A lysine on a strand of the target, a DUF4160 domain-containing protein from Desulfovibrionaceae, formed a salt bridge with the starting antibody Fv. All structures and binding outcomes here were computed, not measured.

Target: MLVSGEKLISPTIHRINKIKISLNANDHNSPHIHVVSPDFIVLINIRTCEVFKGQARAAQLNDVLSWVKENQEWLLEEWEKRGK

Starting Fv: VH: QVQLQQSGAEVMKPGASVKISCKGTGYNSTDVFFEWVKQRPGHGLERIGEIYLALGGTNYNEKFRGKATFTADKSSKTAYMQLSSLTSEDSAVYYCARSTEEYTGMDYWGQGTSVTVSS VL: DVLMTQTPLSLPVSLGDQASISCRSSQSLVNENYVTSVEWYLQKPGQSPKLLIYKISNRASGVPDRFSGSGSGTDFTLKISRVEAEDLGVYYCFQSGLSPATFGGGTKLEIK

Co-folded model of the target and the binder:
């Protein structure tokens, strides 16, 4: 991306109702996803399946955490393709 | 160097609304959260909520839902908090702070904005 | 909501003393879905809060090594090995691992 935005958030890779899940490109951090809905925003570590940033209640995250656990290997592969 | 510059002090009438700004400089990433914190005289710190600059996602402490509304301008790296239906209990210093995905806490804070609600 | 209880409320010290501030959460901060996050902040008179410790025990950039954090479960501690005049102010613990994120009530560090 150009100088005005040094880092772009990748497009949505998955949706669960109004929850959008995306991966960042060219990220030097641990493998993680961004999970955004109208009511919350969290960042989840793909390897540990733990929220490490943001706020949400447990009930809001059940479907997302289940999906991450079921798709962990695919998410790690997609992370590596994006320059890590 | 990272700096957060907040708008100036406000003196308001009960029932009015006020909008506080917080402009971030010294970094280029939009992958940051702006946190909002209230401090009443003689009281401690109380977290209001946050907005994620890159995508505009918000989280509010339920106590402040309906009282505080967050918006942001990604291009200027400026976050805003509007407080509505002001009462004397809203008189406080309001801080913005930055946090990042590195999970390093609220590493930079604005200077605070004093809001005084007087009848 | 998670209540973070700080003790003592006021901690009078002489310069050079060791100081210890406790923060206790109303429920365990260990959760399988969240990384445990306890932070410590110092607010000096007339200033904004400043981050001292994040993730229980990591010092923020520029924080002297006389500050250390520790703890697990419900009990967390901030220690200052040798108090200096610049350390005076109010110390707050903060947890962000359970929603809503909450501050402790504060501990004022002051000269005897």
């Amino acid at each position: 991306m150009l100088v005005s935005g040094e880092k772009l958030i990748s497009p949505t890779i998955h949706r669960i109702n109004k929850i959008k899940i995306s991966l960042n490109a060219n990220d030097h951090n641990s493998p993680h996803i961004h999970v955004v809905s109208p009511d919350f925003i969290v960042l989840i570590n793909i390897r540990t399946c733990e929220v490490f940033k943001g706020q949400a209640r447990a009930a809001q995250l059940n479907d997302v955490l289940s999906w991450v656990k079921e798709n962990q290997e695919w998410l790690l592969e997609e992370w590596e393709k994006r320059g890590k | 160097q990272v700096q957060l510059q907040q708008s100036g002090a406000e003196v308001m009438k009960p029932g009015a609304s006020v909008k506080i700004s917080c402009k971030g400089t010294g970094y280029n990433s939009t992958d940051v959260f702006f946190e909002w914190v209230k401090q009443r005289p003689g009281h401690g710190l109380e977290r209001i909520g946050e907005i994620y600059l890159a995508l505009g996602g918000t989280n509010y402490n339920e106590k402040f839902r309906g009282k505080a509304t967050f918006t942001a301008d990604k291009s200027s790296k400026t976050a805003y908090m509007q407080l509505s239906s002001l009462t004397s209990e809203d008189s406080a210093v309001y801080y913005c702070a930055r946090s990042t995905e590195e999970y390093t806490g609220m590493d930079y804070w604005g200077q605070g904005t004093s809001v005084t609600v007087s009848s | 909501d998670v209540l973070m209880t700080q003790t003592p409320l006021s901690l009078p010290v002489s310069l050079g003393d060791q100081a210890s501030i406790s923060c206790r959460s109303s429920q365990s901060l260990v959760n399988e879905n969240y990384v445990t996050s306890v932070e410590w902040y110092l607010q000096k008179p007339g200033q904004s809060p400043k981050l001292l410790i994040y993730k229980i025990s990591n010092r923020a950039s520029g924080v002297p090594d006389r500050f250390s954090g520790s703890g697990s479960g419900t009990d967390f501690t901030l220690k200052i090995s040798r108090v200096e005049a610049e350390d005076l102010g109010v110390y707050y613990c903060f947890q962000s691992g359970l929603s809503p994120a909450t501050f402790g009530g504060g501990t004022k560090l002051e000269i005897k």

Binder residues are marked HC (heavy chain) or LC (light chain) and numbered sequentially along each chain; unmarked residues are the target's. Each mutant was compared with the parent, the best design up to that point.

## Mutant 1

LC N33->L and LC S37->T were made in CDR-L1. The asparagine had paired backbones with V51 and rested on L65; the serine had no steady contact. With both adopted, the target was predicted to be held more tightly, and this mutant became the parent. Leucine kept those contacts and added A58, plausibly suiting the nonpolar helix surface, while threonine stayed off the target. Neither replacement was tested alone.

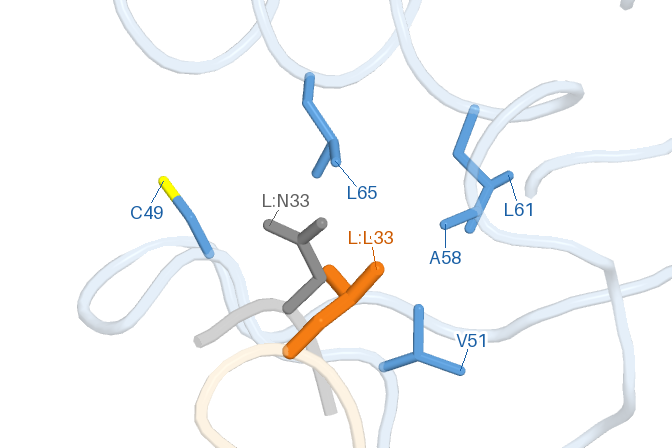
LC N33->L near V51, A58 and L65, with the old side chain gray, the new one orange and target residues blue. Only one of the repeated predictions is pictured each time, with dashes for its possible hydrogen bonds; the discussion ignores those that don't recur across predictions.

## Mutant 2

LC L33->W altered the leucine against A58 and L65, and LC A101->T a residue whose backbone hydrogen-bonded to Q55. Owing to the pair, the modelled complex weakened greatly. No reliable pose emerged; tryptophan may have been too bulky, though threonine could also have interfered.

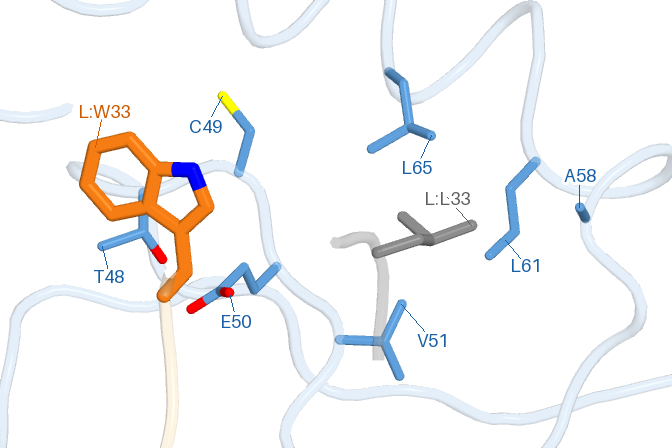
LC L33->W overlaid on the parent's pose, near V51, A58 and L65.

## Mutant 3

HC E101->N came with LC V35->L. The glutamate had hydrogen-bonded to N29 and H32 and touched L43; the valine had paired backbones with V51 and packed along E50 to F52. In predicted binding, the mutant was far inferior to the parent. Its placement was uncertain. Asparagine gave up reach and charge, and leucine the beta-branching that favors strand pairing; either might have mattered.

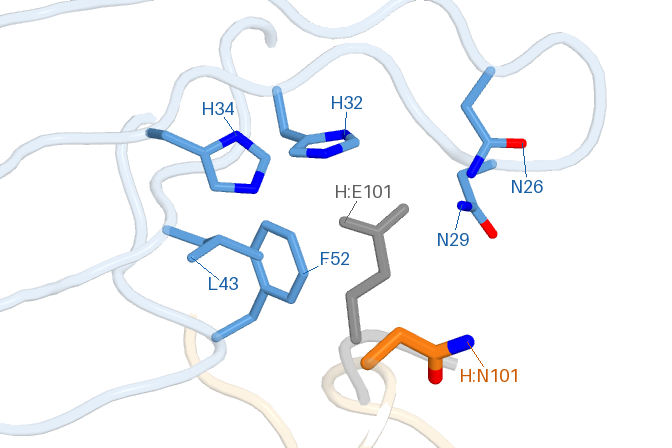
HC E101->N overlaid on the parent's pose, near N29, H32 and L43.

## Mutant 4

LC Y34->K was combined with LC V35->L, again altering the valine along the strand. The tyrosine had lain on V51 and hydrogen-bonded to the A56 and A58 backbones. For this binder, predicted association was strongly disfavored. It also lacked a dependable pose, casting suspicion on the shared leucine, although lysine seemed ill suited to a nonpolar patch.

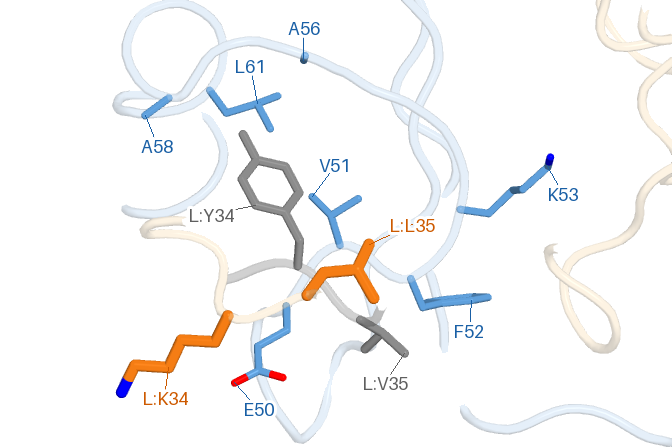
LC Y34->K and LC V35->L near V51, F52 and A56.

## Mutant 5

HC T58->L changed a residue backbone-bonded to F40, and LC N31->Y one that grazed E50. The computed call: far worse. Leucine only brushed D39 to I41, tyrosine found no lasting partner, and HC N59 came off Q55. Losing the backbone bond, perhaps through lost beta-branching, may have contributed.

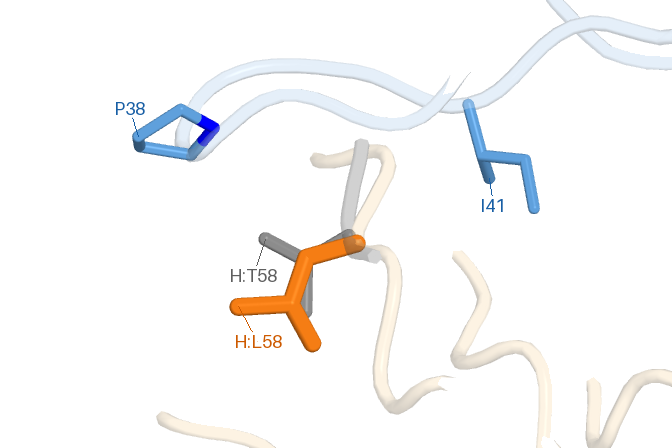
HC T58->L near P38 and I41.

## Mutant 6

HC F33->L replaced a ring against I41, L43 and K53, while LC Y34->G removed the tyrosine on V51. The binder was a much weaker predicted hit than the parent. It could not be placed with confidence, possibly because both chains lost packing at once.

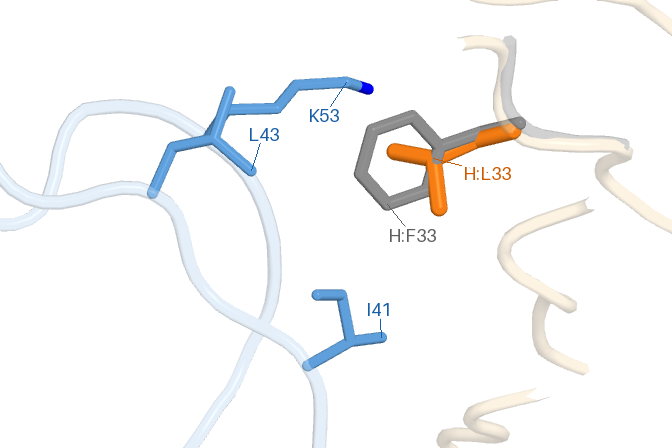
HC F33->L overlaid on the parent's pose, near I41, L43 and K53.

## Mutant 7

In CDR-H3, HC S99->V changed a hydrogen-bond partner of K53, and HC E101->D shortened the glutamate reaching N29 and H32. With these adopted, the target was expected to be held far more weakly. No trustworthy complex resulted. Valine lacked the hydroxyl, and aspartate may have fallen short of its partners.

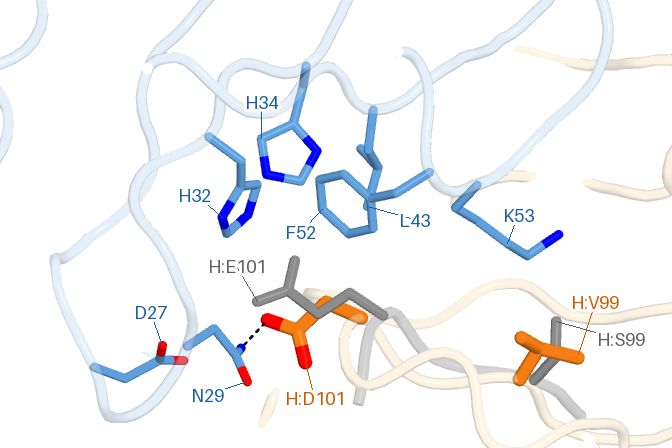
HC S99->V and HC E101->D near N29, H32 and K53.

## Mutant 8

HC F33->Y added a hydroxyl to the ring by I41, L43 and K53; HC L55->S shrank the leucine on V36. Owing to these replacements, the computed complex weakened sharply. The pose was unresolved, but polar groups at formerly nonpolar contacts offered a plausible reason.

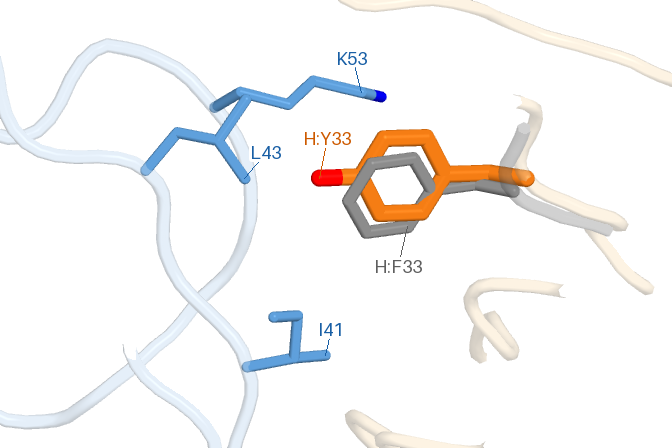
HC F33->Y overlaid on the parent's pose, near I41, L43 and K53.

## Mutant 9

LC Y34->F removed the hydroxyl from the ring bonded to the A56 and A58 backbones, and LC S99->F enlarged a CDR-L3 residue that skimmed Q55. In predicted binding, this mutant was superior and became the parent. LC F34 packed against V51, A56 to A58 and L61, while LC F99 covered Q55 to R57. Broader packing over this loop apparently outweighed the lost hydrogen bonds.

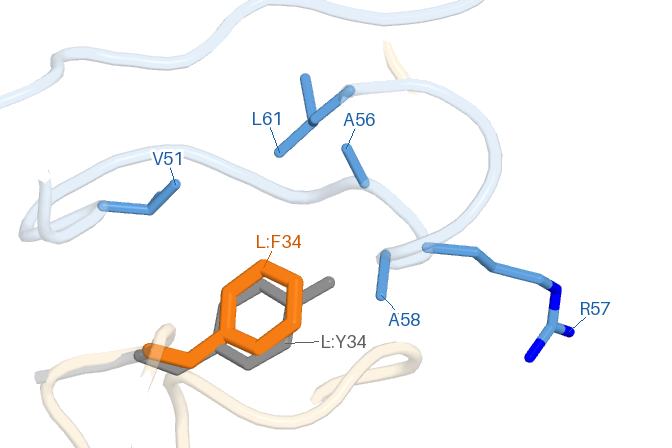
LC Y34->F near V51, A56, A58 and L61.

## Mutant 10

HC L53->P in CDR-H2 and HC G105->Y in CDR-H3 changed residues without steady target contacts. For this binder, predicted association was favored, and both replacements were carried forward. Neither new residue engaged the target, but HC T100 gained a backbone bond to K53 and HC E101 a hydrogen bond to H34, while packing on I9 was lost. Altered loop shape was a possible, indirect cause.

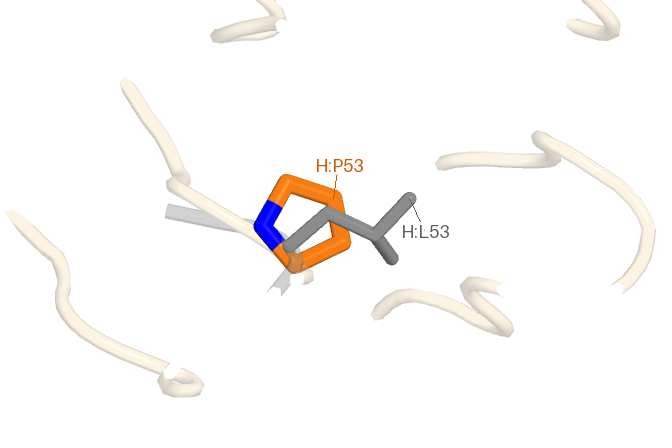
HC L53->P, with no target residue close enough to draw.

## Mutant 11

HC E102->Y replaced a residue resting on N29, and HC Y103->F one whose backbone bonded to K53. The computed call: about the same, so the parent stayed. The new tyrosine lay on H28 instead, and phenylalanine preserved the backbone bond, suggesting that the original hydroxyl was dispensable.

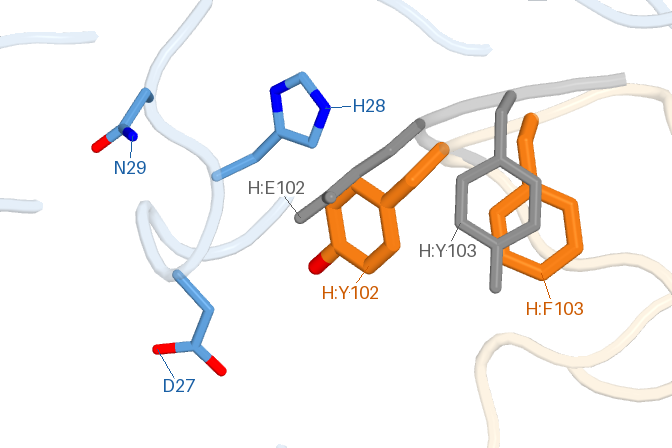
HC E102->Y and HC Y103->F near H28 and N29.

## Mutant 12

HC Y103->F, at the backbone link to K53, was paired with LC F99->L, at the ring over Q55 to R57. The binder was a comparable predicted hit and was not retained. The K53 link survived. Leucine lost A56 and a backbone bond to R57 but still covered Q55 and R57, which seemingly sufficed.

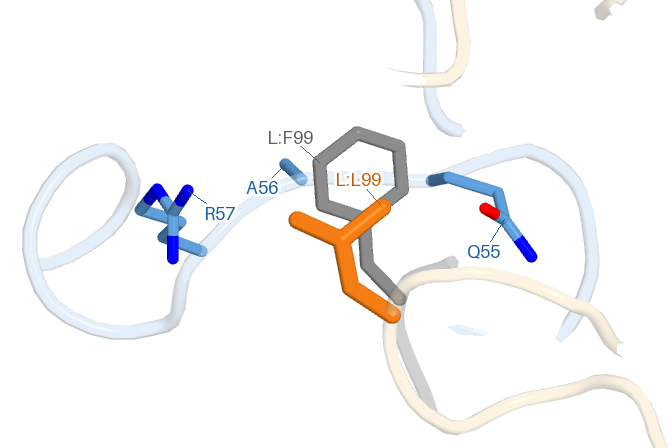
LC F99->L near Q55, A56 and R57.

## Mutant 13

LC F34->A removed the ring against V51, A56, A58 and L61; LC V35->P altered the valine backbone-paired with V51. With both adopted, the predicted hold on the target was far weaker. Alanine reached only V51, proline hardly met the strand, and LC L33 left L65. Lacking an amide hydrogen, proline probably broke the pairing.

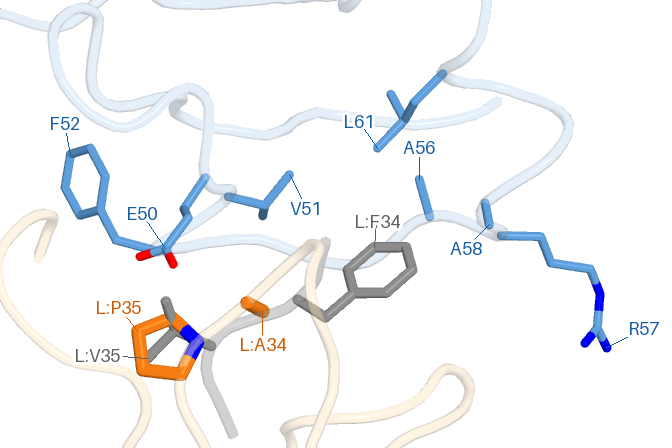
LC F34->A and LC V35->P near V51, F52 and L61.

## Mutant 14

HC L55->R replaced the leucine on H34 and V36, and LC E32->D a residue at the fringe of E50. Owing to the pair, the modelled complex weakened. Aspartate remained peripheral, while arginine kept the packing and added hydrogen bonds to S22, N24 and the S10 backbone. Those gains did not explain the decline; burying a charge may have been costly.

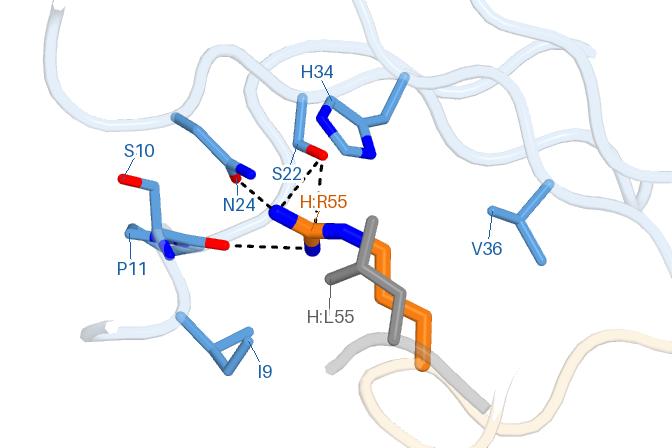
HC L55->R near S10, S22, N24, H34 and V36.

## Mutant 15

HC E101->V removed the glutamate bonded to H32 and H34, and LC L98->Y changed a residue grazing Q55. In predicted binding, the mutant was inferior to the parent. Tyrosine added no firm contact. Valine packed on H28 and L43 but could not hydrogen-bond to the histidines, the likelier cause.

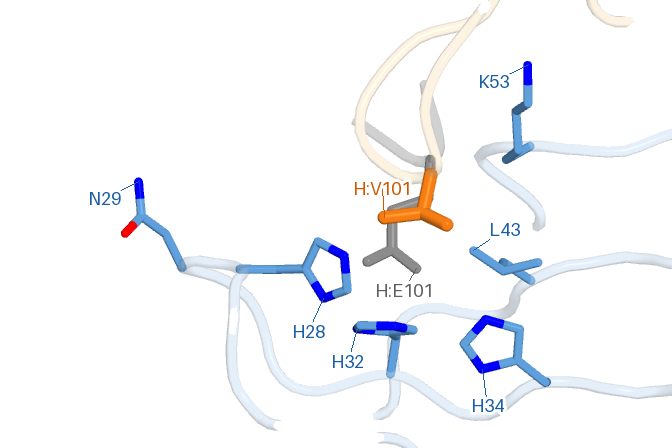
HC E101->V near H28, H32, H34 and L43.

## Mutant 16

HC Y103->H, at the backbone link to K53, accompanied LC F34->A, at the ring spanning V51 to L61. Predicted association was on par with the parent, which was kept. Histidine lost contact and alanine touched only V51, but K53 gained a salt bridge to HC E50 and a backbone bond from HC T104, perhaps compensating. Tolerance of alanine here pointed to proline as the main problem in mutant 13.

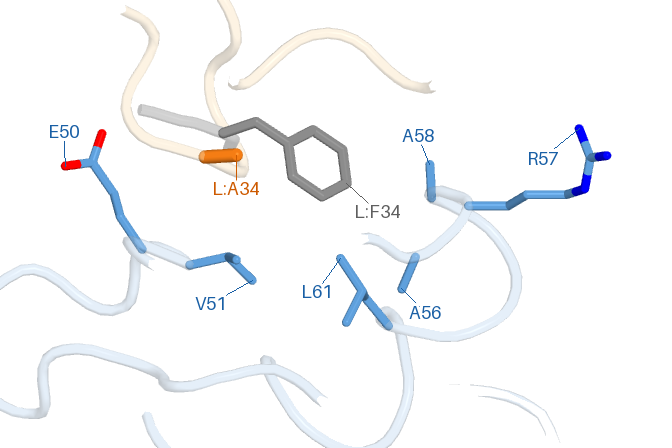
LC F34->A near V51, A56, A58 and L61.

## Mutant 17

In CDR-H2, HC Y52->R replaced the ring on H34 and I41, and HC G57->S a glycine just within reach of V36 and I41. The computed call: far worse. No convincing pose was found. Arginine may have fitted the ring's site poorly, or serine may have crowded the loop.

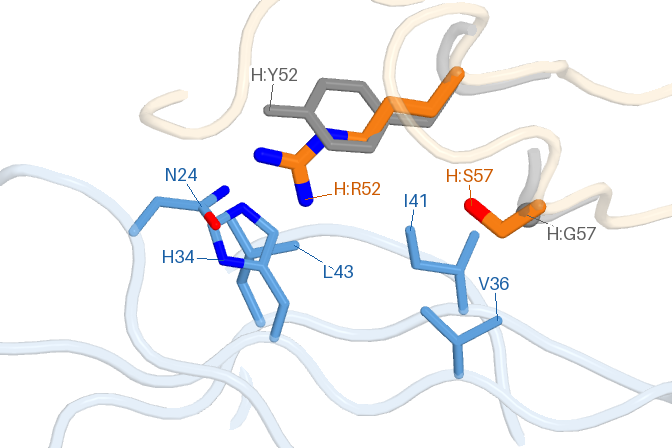
HC Y52->R and HC G57->S overlaid on the parent's pose, near H34, V36 and I41.

## Mutant 18

HC N59->S shortened a residue that bonded to the I41 backbone and lay on Q55; HC E101->H replaced the partner of H32 and H34. The binder was a weaker predicted hit. Serine bonded to the Q55 backbone instead, and histidine bonded to N29 while touching D27 and L43. These contacts apparently did not make up for those lost.

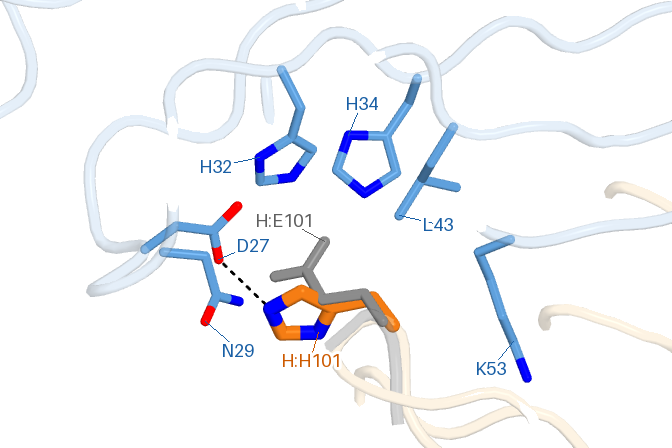
HC E101->H near D27, N29, H32, H34 and L43.

## The resulting design

Mutant 10 was the best overall, with a confidently modelled interface and far better predicted binding than the start. It carried LC N33->L, LC Y34->F, LC S37->T, LC S99->F, HC L53->P and HC G105->Y.

Final Fv: VH: QVQLQQSGAEVMKPGASVKISCKGTGYNSTDVFFEWVKQRPGHGLERIGEIYPALGGTNYNEKFRGKATFTADKSSKTAYMQLSSLTSEDSAVYYCARSTEEYTYMDYWGQGTSVTVSS VL: DVLMTQTPLSLPVSLGDQASISCRSSQSLVNELFVTTVEWYLQKPGQSPKLLIYKISNRASGVPDRFSGSGSGTDFTLKISRVEAEDLGVYYCFQSGLFPATFGGGTKLEIK

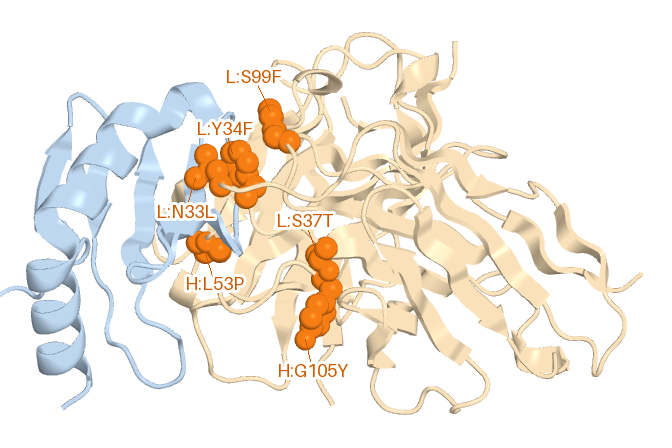
The final complex, with the target pale blue, the binder pale orange and side chains differing from the start as orange spheres.

## What the predictions favored

The predictions favored surrounding K53 with an acid at HC E35, a hydroxyl at HC S99 and CDR-H3 backbone contacts. The face bearing H34, V36 and I41 suited rings at HC F33 and HC Y52 and a nonpolar HC L55. H32 and H34 suited the long acid HC E101; every mutant replacing it fared worse.

On the other side, the models favored backbone pairing with V51 through LC L33 and LC V35, with moderate nonpolar bulk toward A58 and L65. Phenylalanine or leucine at LC 99 covered Q55 and R57, while LC 34 and HC 103 allowed some latitude.

Choices to avoid included proline or leucine at LC 35, tryptophan at LC 33, leucine at HC 58, and polar or charged replacements at HC 33, 52 and 55. Since replacements always came in pairs, these individual preferences remained inferences.